The target is a C-type lectin domain-containing protein from Sordariomycetes.

Target sequence: MLLSITHPGRLLALLLVAHGALAQTTTGIVVMPTPLDWDNAYARCRELGYGMYPVPASPTDAVYDFVKNEPGDRFWITRRRGGSCTFMFKEPGGDLVAEAPCGEPLPAVCKMCSGDPWCP

Starting binder: MSVEIDLEIRPNGVAIRRVRADLPPGEVVRARRPEDDAEIEVEHRPNNTLVVRVRIPDGTYSFLIRLRR

Modelled complex:
């Protein structure tokens, strides 16, 4: 199996294809590694065509299993309230999320909505 | 068996526009593009899930993607 990447900006690898239905992407999670303040993190998710990750409702959210191997202990997520912004903990010990000043640089989690018209 | 990934690689960002994958679960595929100084790893996990890691000089962009049938 061979995967190749071409510039500018697009990778298309055509490999040996076994016959059968091919799966297509609809949703996903991406971690942006560069620490940024909340506004810039939000803008960066949007520049990639994604949104910021929604506030997780439980520690079983797939985001927690995924980020456990990522650098950092706190990650920006979608909620902003004035000068106070919401981050998620990598390791939820009791609280899943907490607030921090929006100017603090943190890595962020975006939600992939490629091909979904509701995801700006 | 095949993996097709439509990647956009920028100096400060990586986006996946489309993924088509027909891999056995547990398989890992790796590729390298010296022109972009980029390394790509694709792992097929259970439950129609891919983990894609794209390492560029800016950093490593990690994706968790649920494939739709």
């Amino acid at each position: 199996m061979l995967l190749s990447i071409t510039h500018p900006g697009r990778l298309l690898a055509l490999l040996l294809v076994a016959h059968g239905a091919l799966a297509q992407t609809t949703t996903g999670i991406v971690v942006m590694p560069t620490p940024l303040d909340w506004d810039n993190a939000y803008a960066r998710c949007r520049e990639l065509g994604y949104g910021m990750y929604p506030v997780p409702a439980s520690p079983t959210d797939a985001v927690y299993d995924f980020v456990k191997n990522e650098p950092g202990d706190r990650f920006w997520i979608t909620r902003r309230r004035g000068g106070s912004c919401t981050f998620m903990f990598k390791e939820p010990g009791g609280d899943l999320v907490a607030e921090a000043p929006c100017g603090e640089p943190l890595p962020a989690v975006c939600k992939m909505c490629s091909g979904d018209p509701w995801c700006p | 068996m095949s993996v097709e990934i439509d990647l956009e690689i920028r100096p400060n960002g990586v986006a996946i526009r489309r993924v088509r994958a027909d891999l056995p679960p547990g398989e890992v595929v790796r590729a390298r593009r010296p022109e972009d100084d980029a390394e790509i790893e694709v792992e097929h996990r259970p439950n129609n899930t891919l983990v894609v890691r794209v390492r560029i000089p800016d950093g490593t962009y990690s994706f968790l993607i649920r494939l739709r049938r």

All structures and outcomes here are computed predictions, not experimental measurements.

## Trial 1: R66G

Is the binder mutation R66G a predicted gain, loss or wash?

Result: A wash, so the starting design remains the incumbent, the best so far. Binder position 66, on strand 6, hydrogen-bonds to target T27 backbone to backbone. Glycine keeps that bond, which suggests the arginine side chain is dispensable.

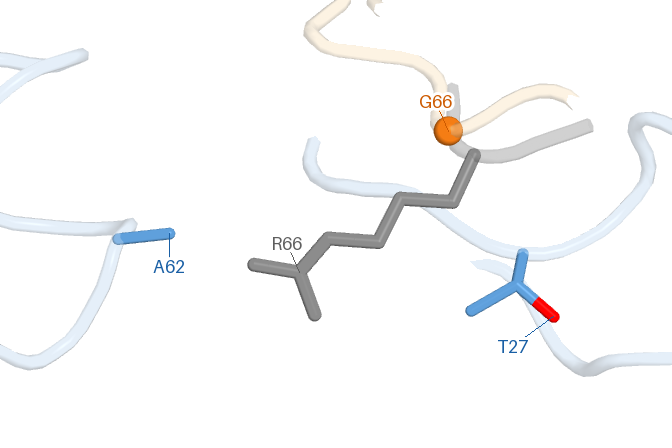
R66G near target T27 and A62, with the old side chain gray, the new orange and target residues blue. Only one of the repeated predictions is pictured each time, with dashes for its possible hydrogen bonds; the description keeps to bonds found in a majority of the models.

## Trial 2: D6L

Is D6L expected to help or hurt binding?

Result: Seemingly it hurts, and the incumbent stays. Binder D6, on strand 1, only grazes target L11. Leucine might seem a better partner for that nonpolar residue, but the variant cannot be placed reliably. So faint a contact does not explain the loss.

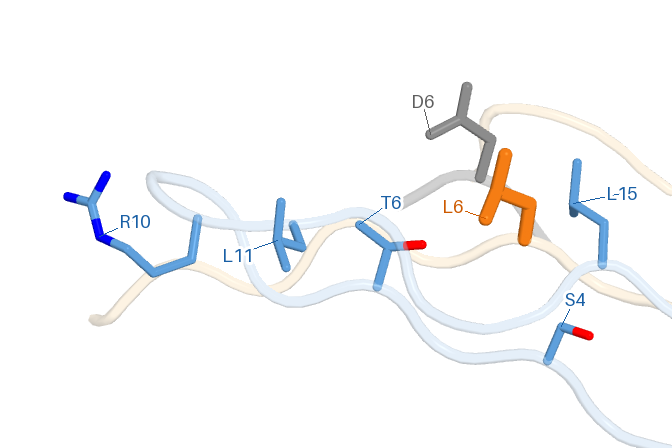
D6L near target R10, L11 and L15.

## Trial 3: S62M

If only predicted improvements make the cut, does S62M qualify?

Result: It doesn't; modelled binding drops sharply. Binder S62, on strand 6, pairs with the backbone of target V31, rests against F66 and hydrogen-bonds to E70. With methionine, no dependable pose emerges. The longer side chain lacks a hydroxyl and probably crowds a site suited to a small polar residue.

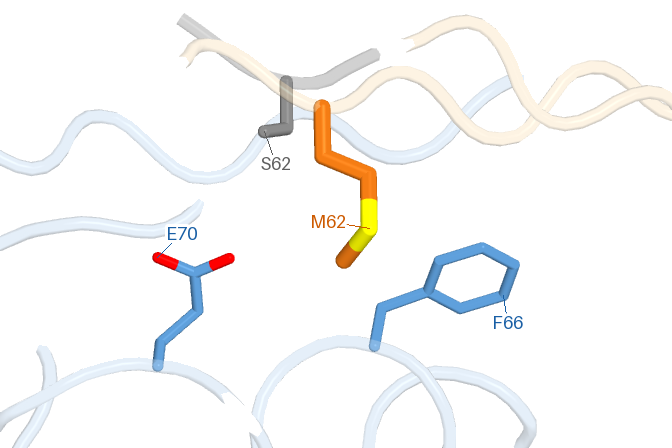
S62M beside target F66 and E70.

## Trial 4: I16V

Should I16V be carried forward?

Result: No; it is predicted to undermine binding. Binder I16, on strand 2, makes a backbone hydrogen bond to target Y50 and lies against M112. The shorter valine may reach that methionine less well, though the variant's placement is too uncertain to tell.

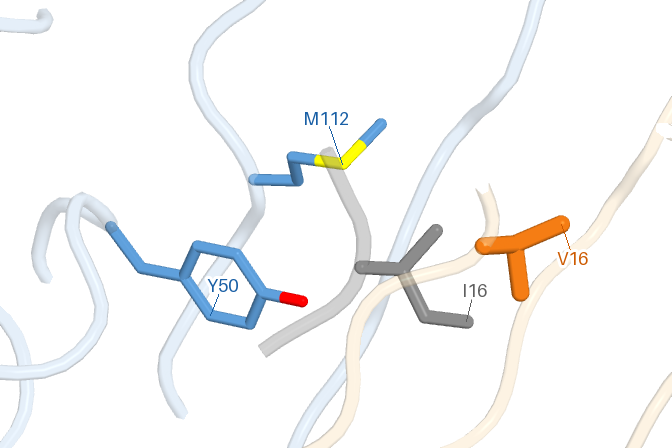
I16V beside target Y50 and M112.

## Trial 5: L23V

Is L23V positive, negative or null for predicted affinity?

Result: Negative, most likely, and it is dropped. Binder L23 sits in a loop without a consistent target contact, and the valine variant has no clear docking position. The contacts offer no explanation.

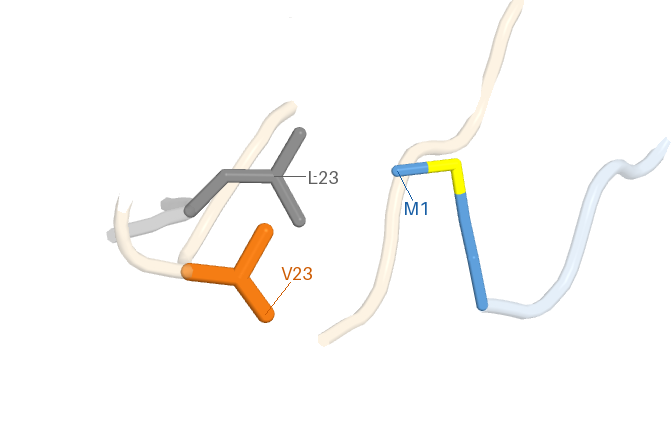
L23V near target M1.

## Trial 6: A15L and R33Y

Would A15L with R33Y compromise the binder's modelled hold?

Result: Yes, probably, so neither is kept. Binder A15, on strand 2, nestles against target L48 and Y50, while binder R33, on strand 3, has no regular partner. The variant yields no trustworthy pose. Leucine may overfill the alanine's space, but the mutations cannot be judged separately.

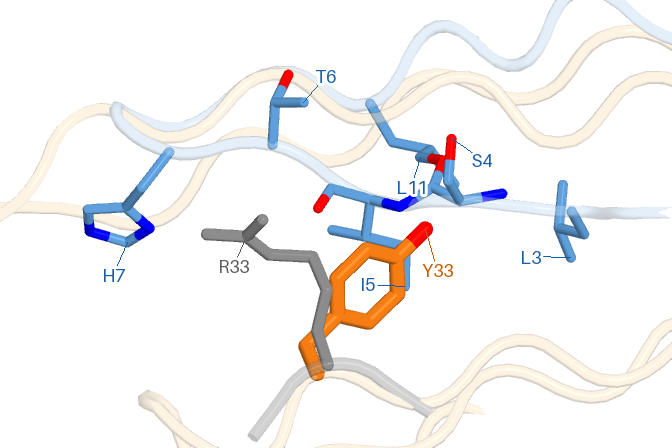
R33Y overlaid on the incumbent's pose, near target I5, T6 and H7.

## Trial 7: V14L

A quick check on V14L: predicted gain, loss or wash?

Result: A large loss, and the incumbent stands. Binder V14, on strand 2, merely brushes target L48, yet leucine leaves the complex poorly defined. One possible reason is that valine's branching near the backbone supports the strand better.

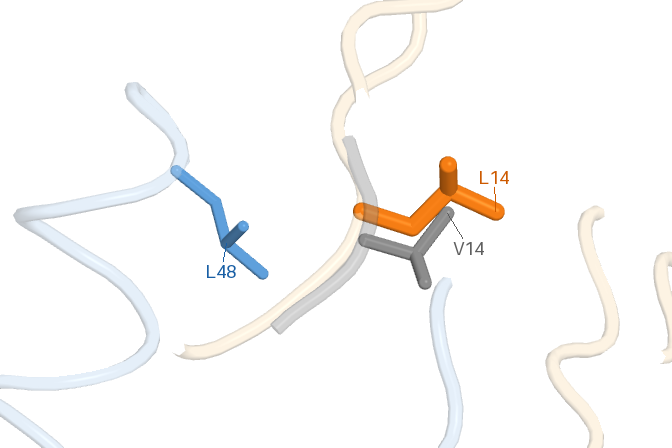
V14L near target L48.

## Trial 8: V14A

Does a smaller residue, V14A, bring a gain or a loss in computed binding?

Result: Seemingly a loss, though milder than with leucine. Again the binder cannot be positioned with confidence. Since both larger and smaller replacements fare worse, V14 may matter more for the strand's shape than for its light touch on target L48. Valine stays.

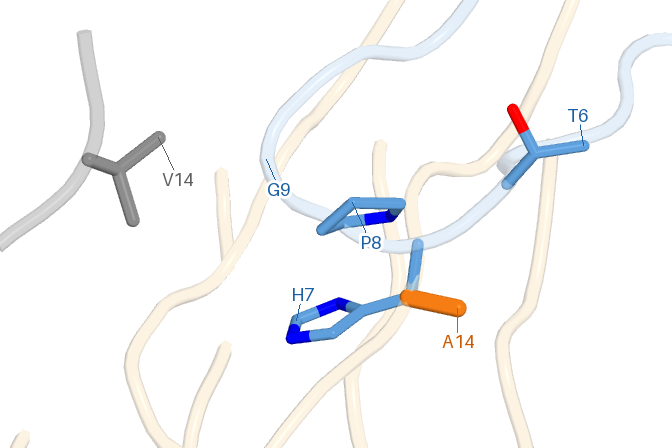
V14A overlaid on the incumbent's pose, with target T6, H7, P8 and G9.

## Trial 9: L67Y

Does L67Y qualify as an improvement?

Result: It doesn't; predicted binding is flat. The pose shifts, but either residue in this binder loop only skims target T25, so the aromatic ring apparently finds nothing new to hold. The incumbent remains.

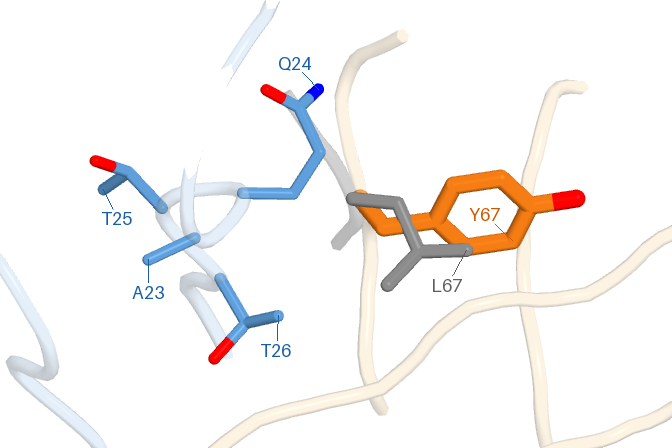
L67Y near target Q24, T25 and T26.

## Trial 10: E4G and R10E

Should E4G and R10E join the design?

Result: No; together they are expected to weaken binding. On strand 1, binder E4 grazes target A13, and binder R10 hydrogen-bonds to the backbone of target E47. The variant's pose is unresolved. Glycine could loosen the strand, or glutamate could repel E47, but neither effect is isolated.

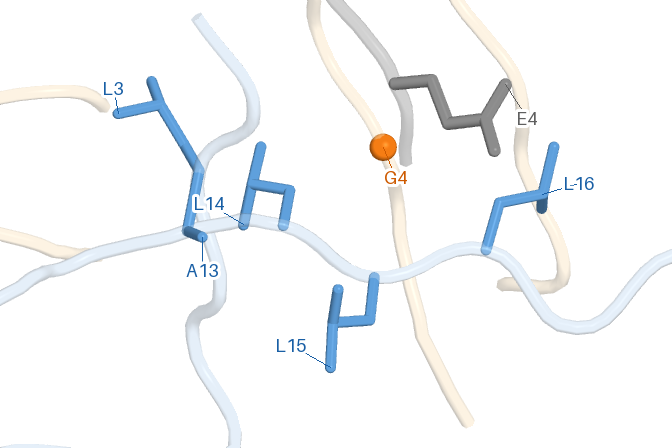
E4G near target A13, L14 and L15.

## Trial 11: N12R and R66E

How do N12R and R66E together rate for predicted affinity: positive, negative or null?

Result: Positive, most likely, and this variant becomes the incumbent. Binder loop position 12 keeps its backbone hydrogen bond to target R44, despite now bringing a like charge close. Binder E66 preserves the backbone pairing with target T27. The pose shifts, and binder R20 settles against target L22. The benefit may come from that repositioning, and neither mutation earns the credit alone.

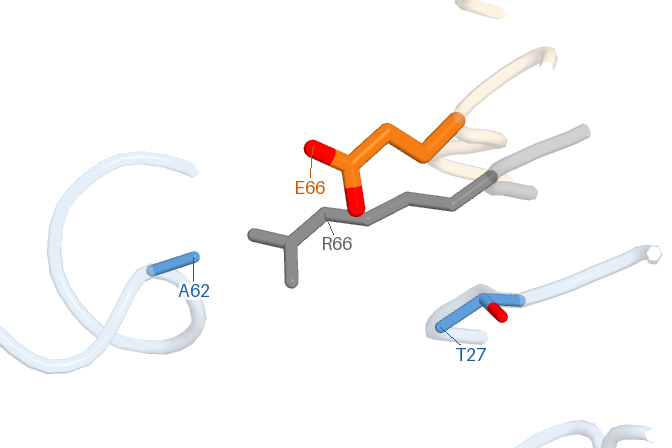
R66E near target T27 and A62.

## Trial 12: D58E

Would D58E compromise the binder's hold on the target?

Result: Unlikely; the predicted hold tightens greatly, giving a new incumbent. Binder D58, in a loop, hydrogen-bonds to target T34. Glutamate retains that bond and adds a salt bridge to target R44, presumably because its extra methylene brings the charge within reach. As the pose adjusts, binder Y61 also hydrogen-bonds to R44 and binder V51 meets target F66, while binder R20 leaves target L22.

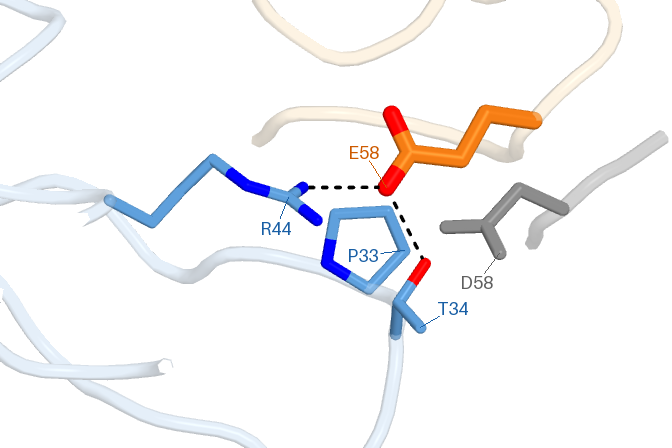
D58E beside target P33, T34 and R44.

## Trial 13: R17Q and E27Q

Is R17Q with E27Q a computed gain, loss or wash?

Result: A loss, so both are discarded. Binder R17, on strand 2, hydrogen-bonds to the backbone of target L48, whereas glutamine only brushes L48 and T26. On strand 3, binder position 27 gives up a hydrogen bond to target H7. Binder A15 also parts from target Y50, although binder R12 gains packing against target R44. Either missing hydrogen bond could contribute.

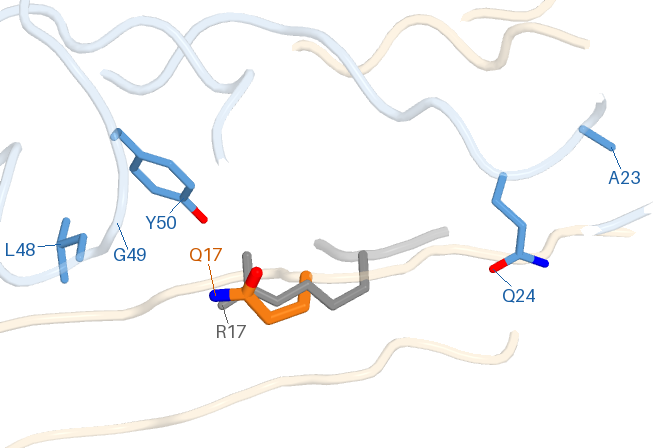
R17Q near target L48, G49 and Y50.

## Trial 14: M1G and V19A

Would M1G with V19A raise or lower modelled binding?

Result: Seemingly it lowers it a great deal, and the incumbent stays. Binder M1, at the chain's start, lightly touches target R10 and L12, while binder V19, on strand 2, leans on target T26. No reliable pose remains after trimming both. Lost packing at T26 is a plausible cause, but M1G may share the blame.

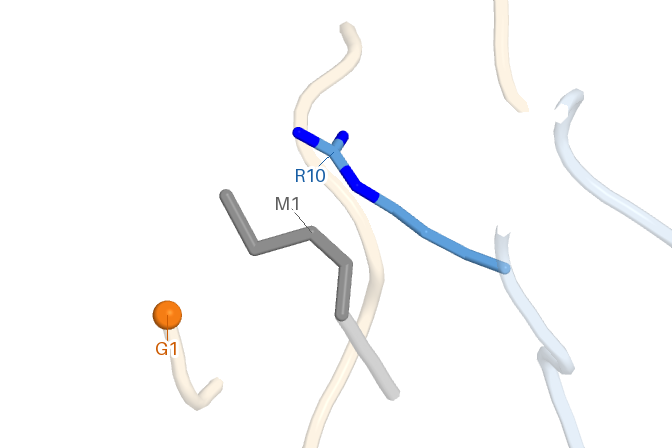
M1G overlaid on the incumbent's pose, near target R10.

## Trial 15: V29Y

With room only for predicted gains, does V29Y qualify?

Result: It doesn't; computed binding is about level. Binder V29, on strand 3, sits against target I5, and tyrosine extends the packing to target H7. Meanwhile binder F63 loses contact with target M112, which may cancel any benefit.

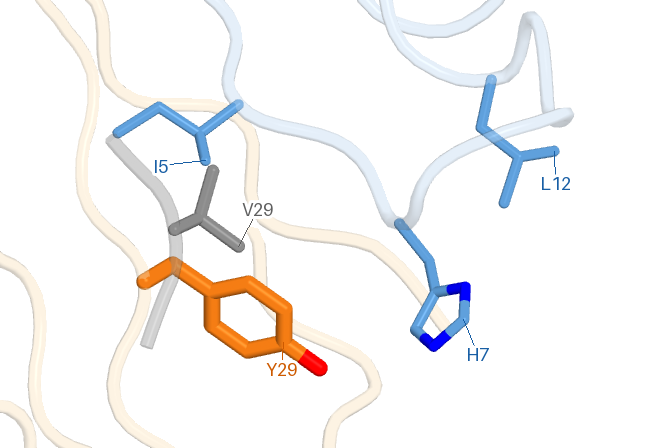
V29Y near target I5, H7 and L12.

## Trial 16: R17P and I65L

Should R17P and I65L be adopted?

Result: No; they are predicted to undermine binding severely. On strand 6, binder L65 contacts target M112 just as isoleucine does. Binder P17, however, loses the hydrogen bond to target L48. Nearby, binder A15 pulls away from target L48 and Y50, and binder I16 from target M112. Binder R12 gains packing with target R44 and a salt bridge to E47, evidently too little to compensate. Proline, which lacks a backbone NH, probably distorts strand 2, though it is not tested alone.

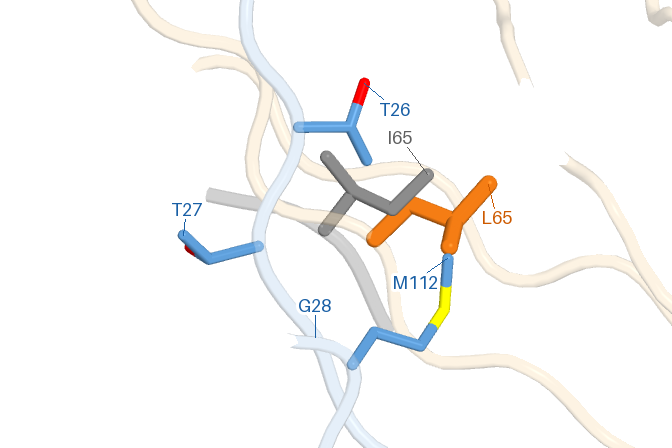
I65L near target T26, G28 and M112.

## Trial 17: E35D

Is E35D positive, negative or null for expected affinity?

Result: Null, most likely, so it is not kept. Neither acid in this binder loop engages the target consistently. The pose moves and binder R33 meets target T6, with no clear benefit.

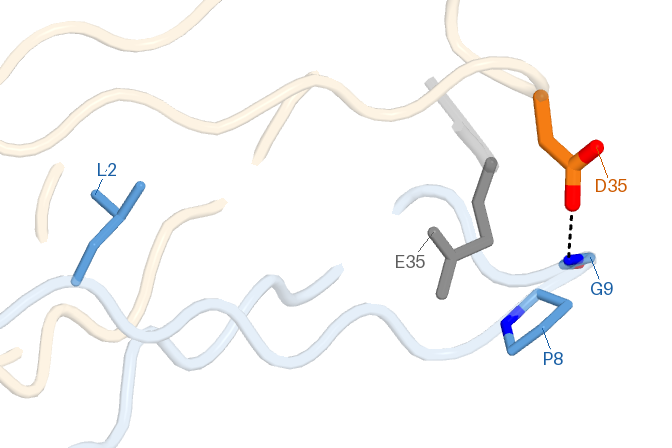
E35D with target L2, P8 and G9.

## Trial 18: I5L

Is I5L likely to loosen the binder's grip?

Result: Unlikely; the modelled grip tightens, and the variant takes over as incumbent. Binder I5, on strand 1, has no stable target contact, whereas leucine packs against target L3. Its different branching probably suits that nonpolar neighbour. In the shifted pose, binder D22 meets target H19 and binder I40 regains target I5, while binder I16 loses target M112.

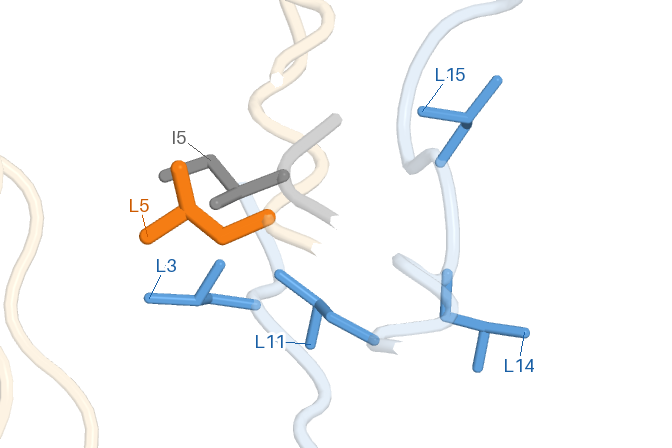
I5L near target L3, L11, L14 and L15.

## Trial 19: I16W and A21Y

I16W with A21Y: predicted gain, loss or wash?

Result: A large loss, leaving the incumbent in place. Both mutations lie on strand 2. Binder W16 keeps the backbone bond to target Y50 and adds packing with Y50 and M112, while binder Y21 loses alanine's faint touch on target Q24.

The pose shifts, bringing binder R10 against target L48 and giving binder V14 a backbone bond to target Y50. However, binder L7 leaves target I5, binder A15 leaves Y50, and binder R17 loses its bond to L48. The added bulk, from either mutation or both, may displace contacts worth more than those it creates.

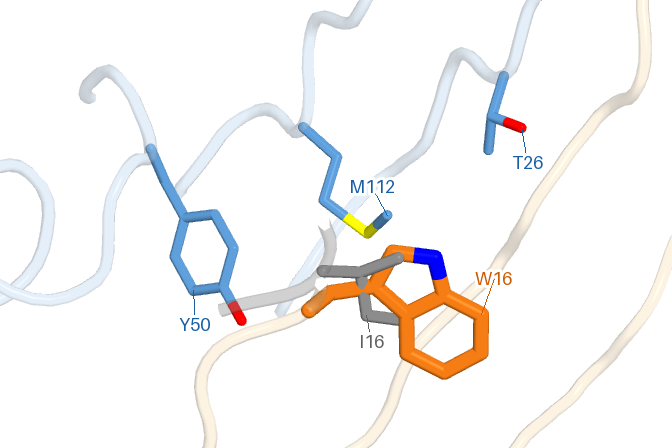
I16W near target T26, Y50 and M112.

## What this target wants

The best design overall carries I5L, N12R, D58E and R66E, and is predicted to bind far better than the start.

Final binder: MSVELDLEIRPRGVAIRRVRADLPPGEVVRARRPEDDAEIEVEHRPNNTLVVRVRIPEGTYSFLIELRR

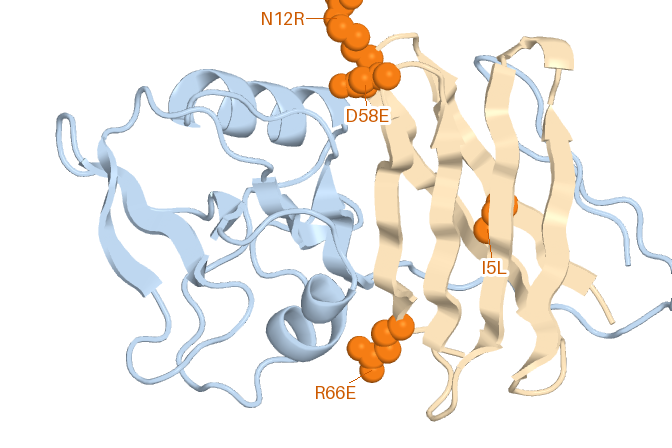
The final complex, with the target pale blue, the binder pale orange and side chains that differ from the start as orange spheres.

The predictions favor a binder strand that pairs with the backbones of target V31, I29 and T27 through positions 62, 64 and 66. Position 62 suits a small polar serine, while 66 tolerates very different side chains. Aromatic and aliphatic binder residues Y61, F63, L64 and I65 cover target M32, P33, V30, I29, F66 and M112.

They also favor a glutamate at binder position 58, long enough to reach target R44, and a leucine at position 5 against target L3. Binder R53 supplies a salt bridge to target E70, though it is never varied.

On binder strand 2, the preferred set is branched V14, I16 and V19, small A15, and R17 donating a hydrogen bond to target L48. Every variant altering these residues fares worse, often alongside a second mutation. The predictions therefore argue against proline, added bulk or trimming along this strand, and against a long nonpolar side chain at position 62.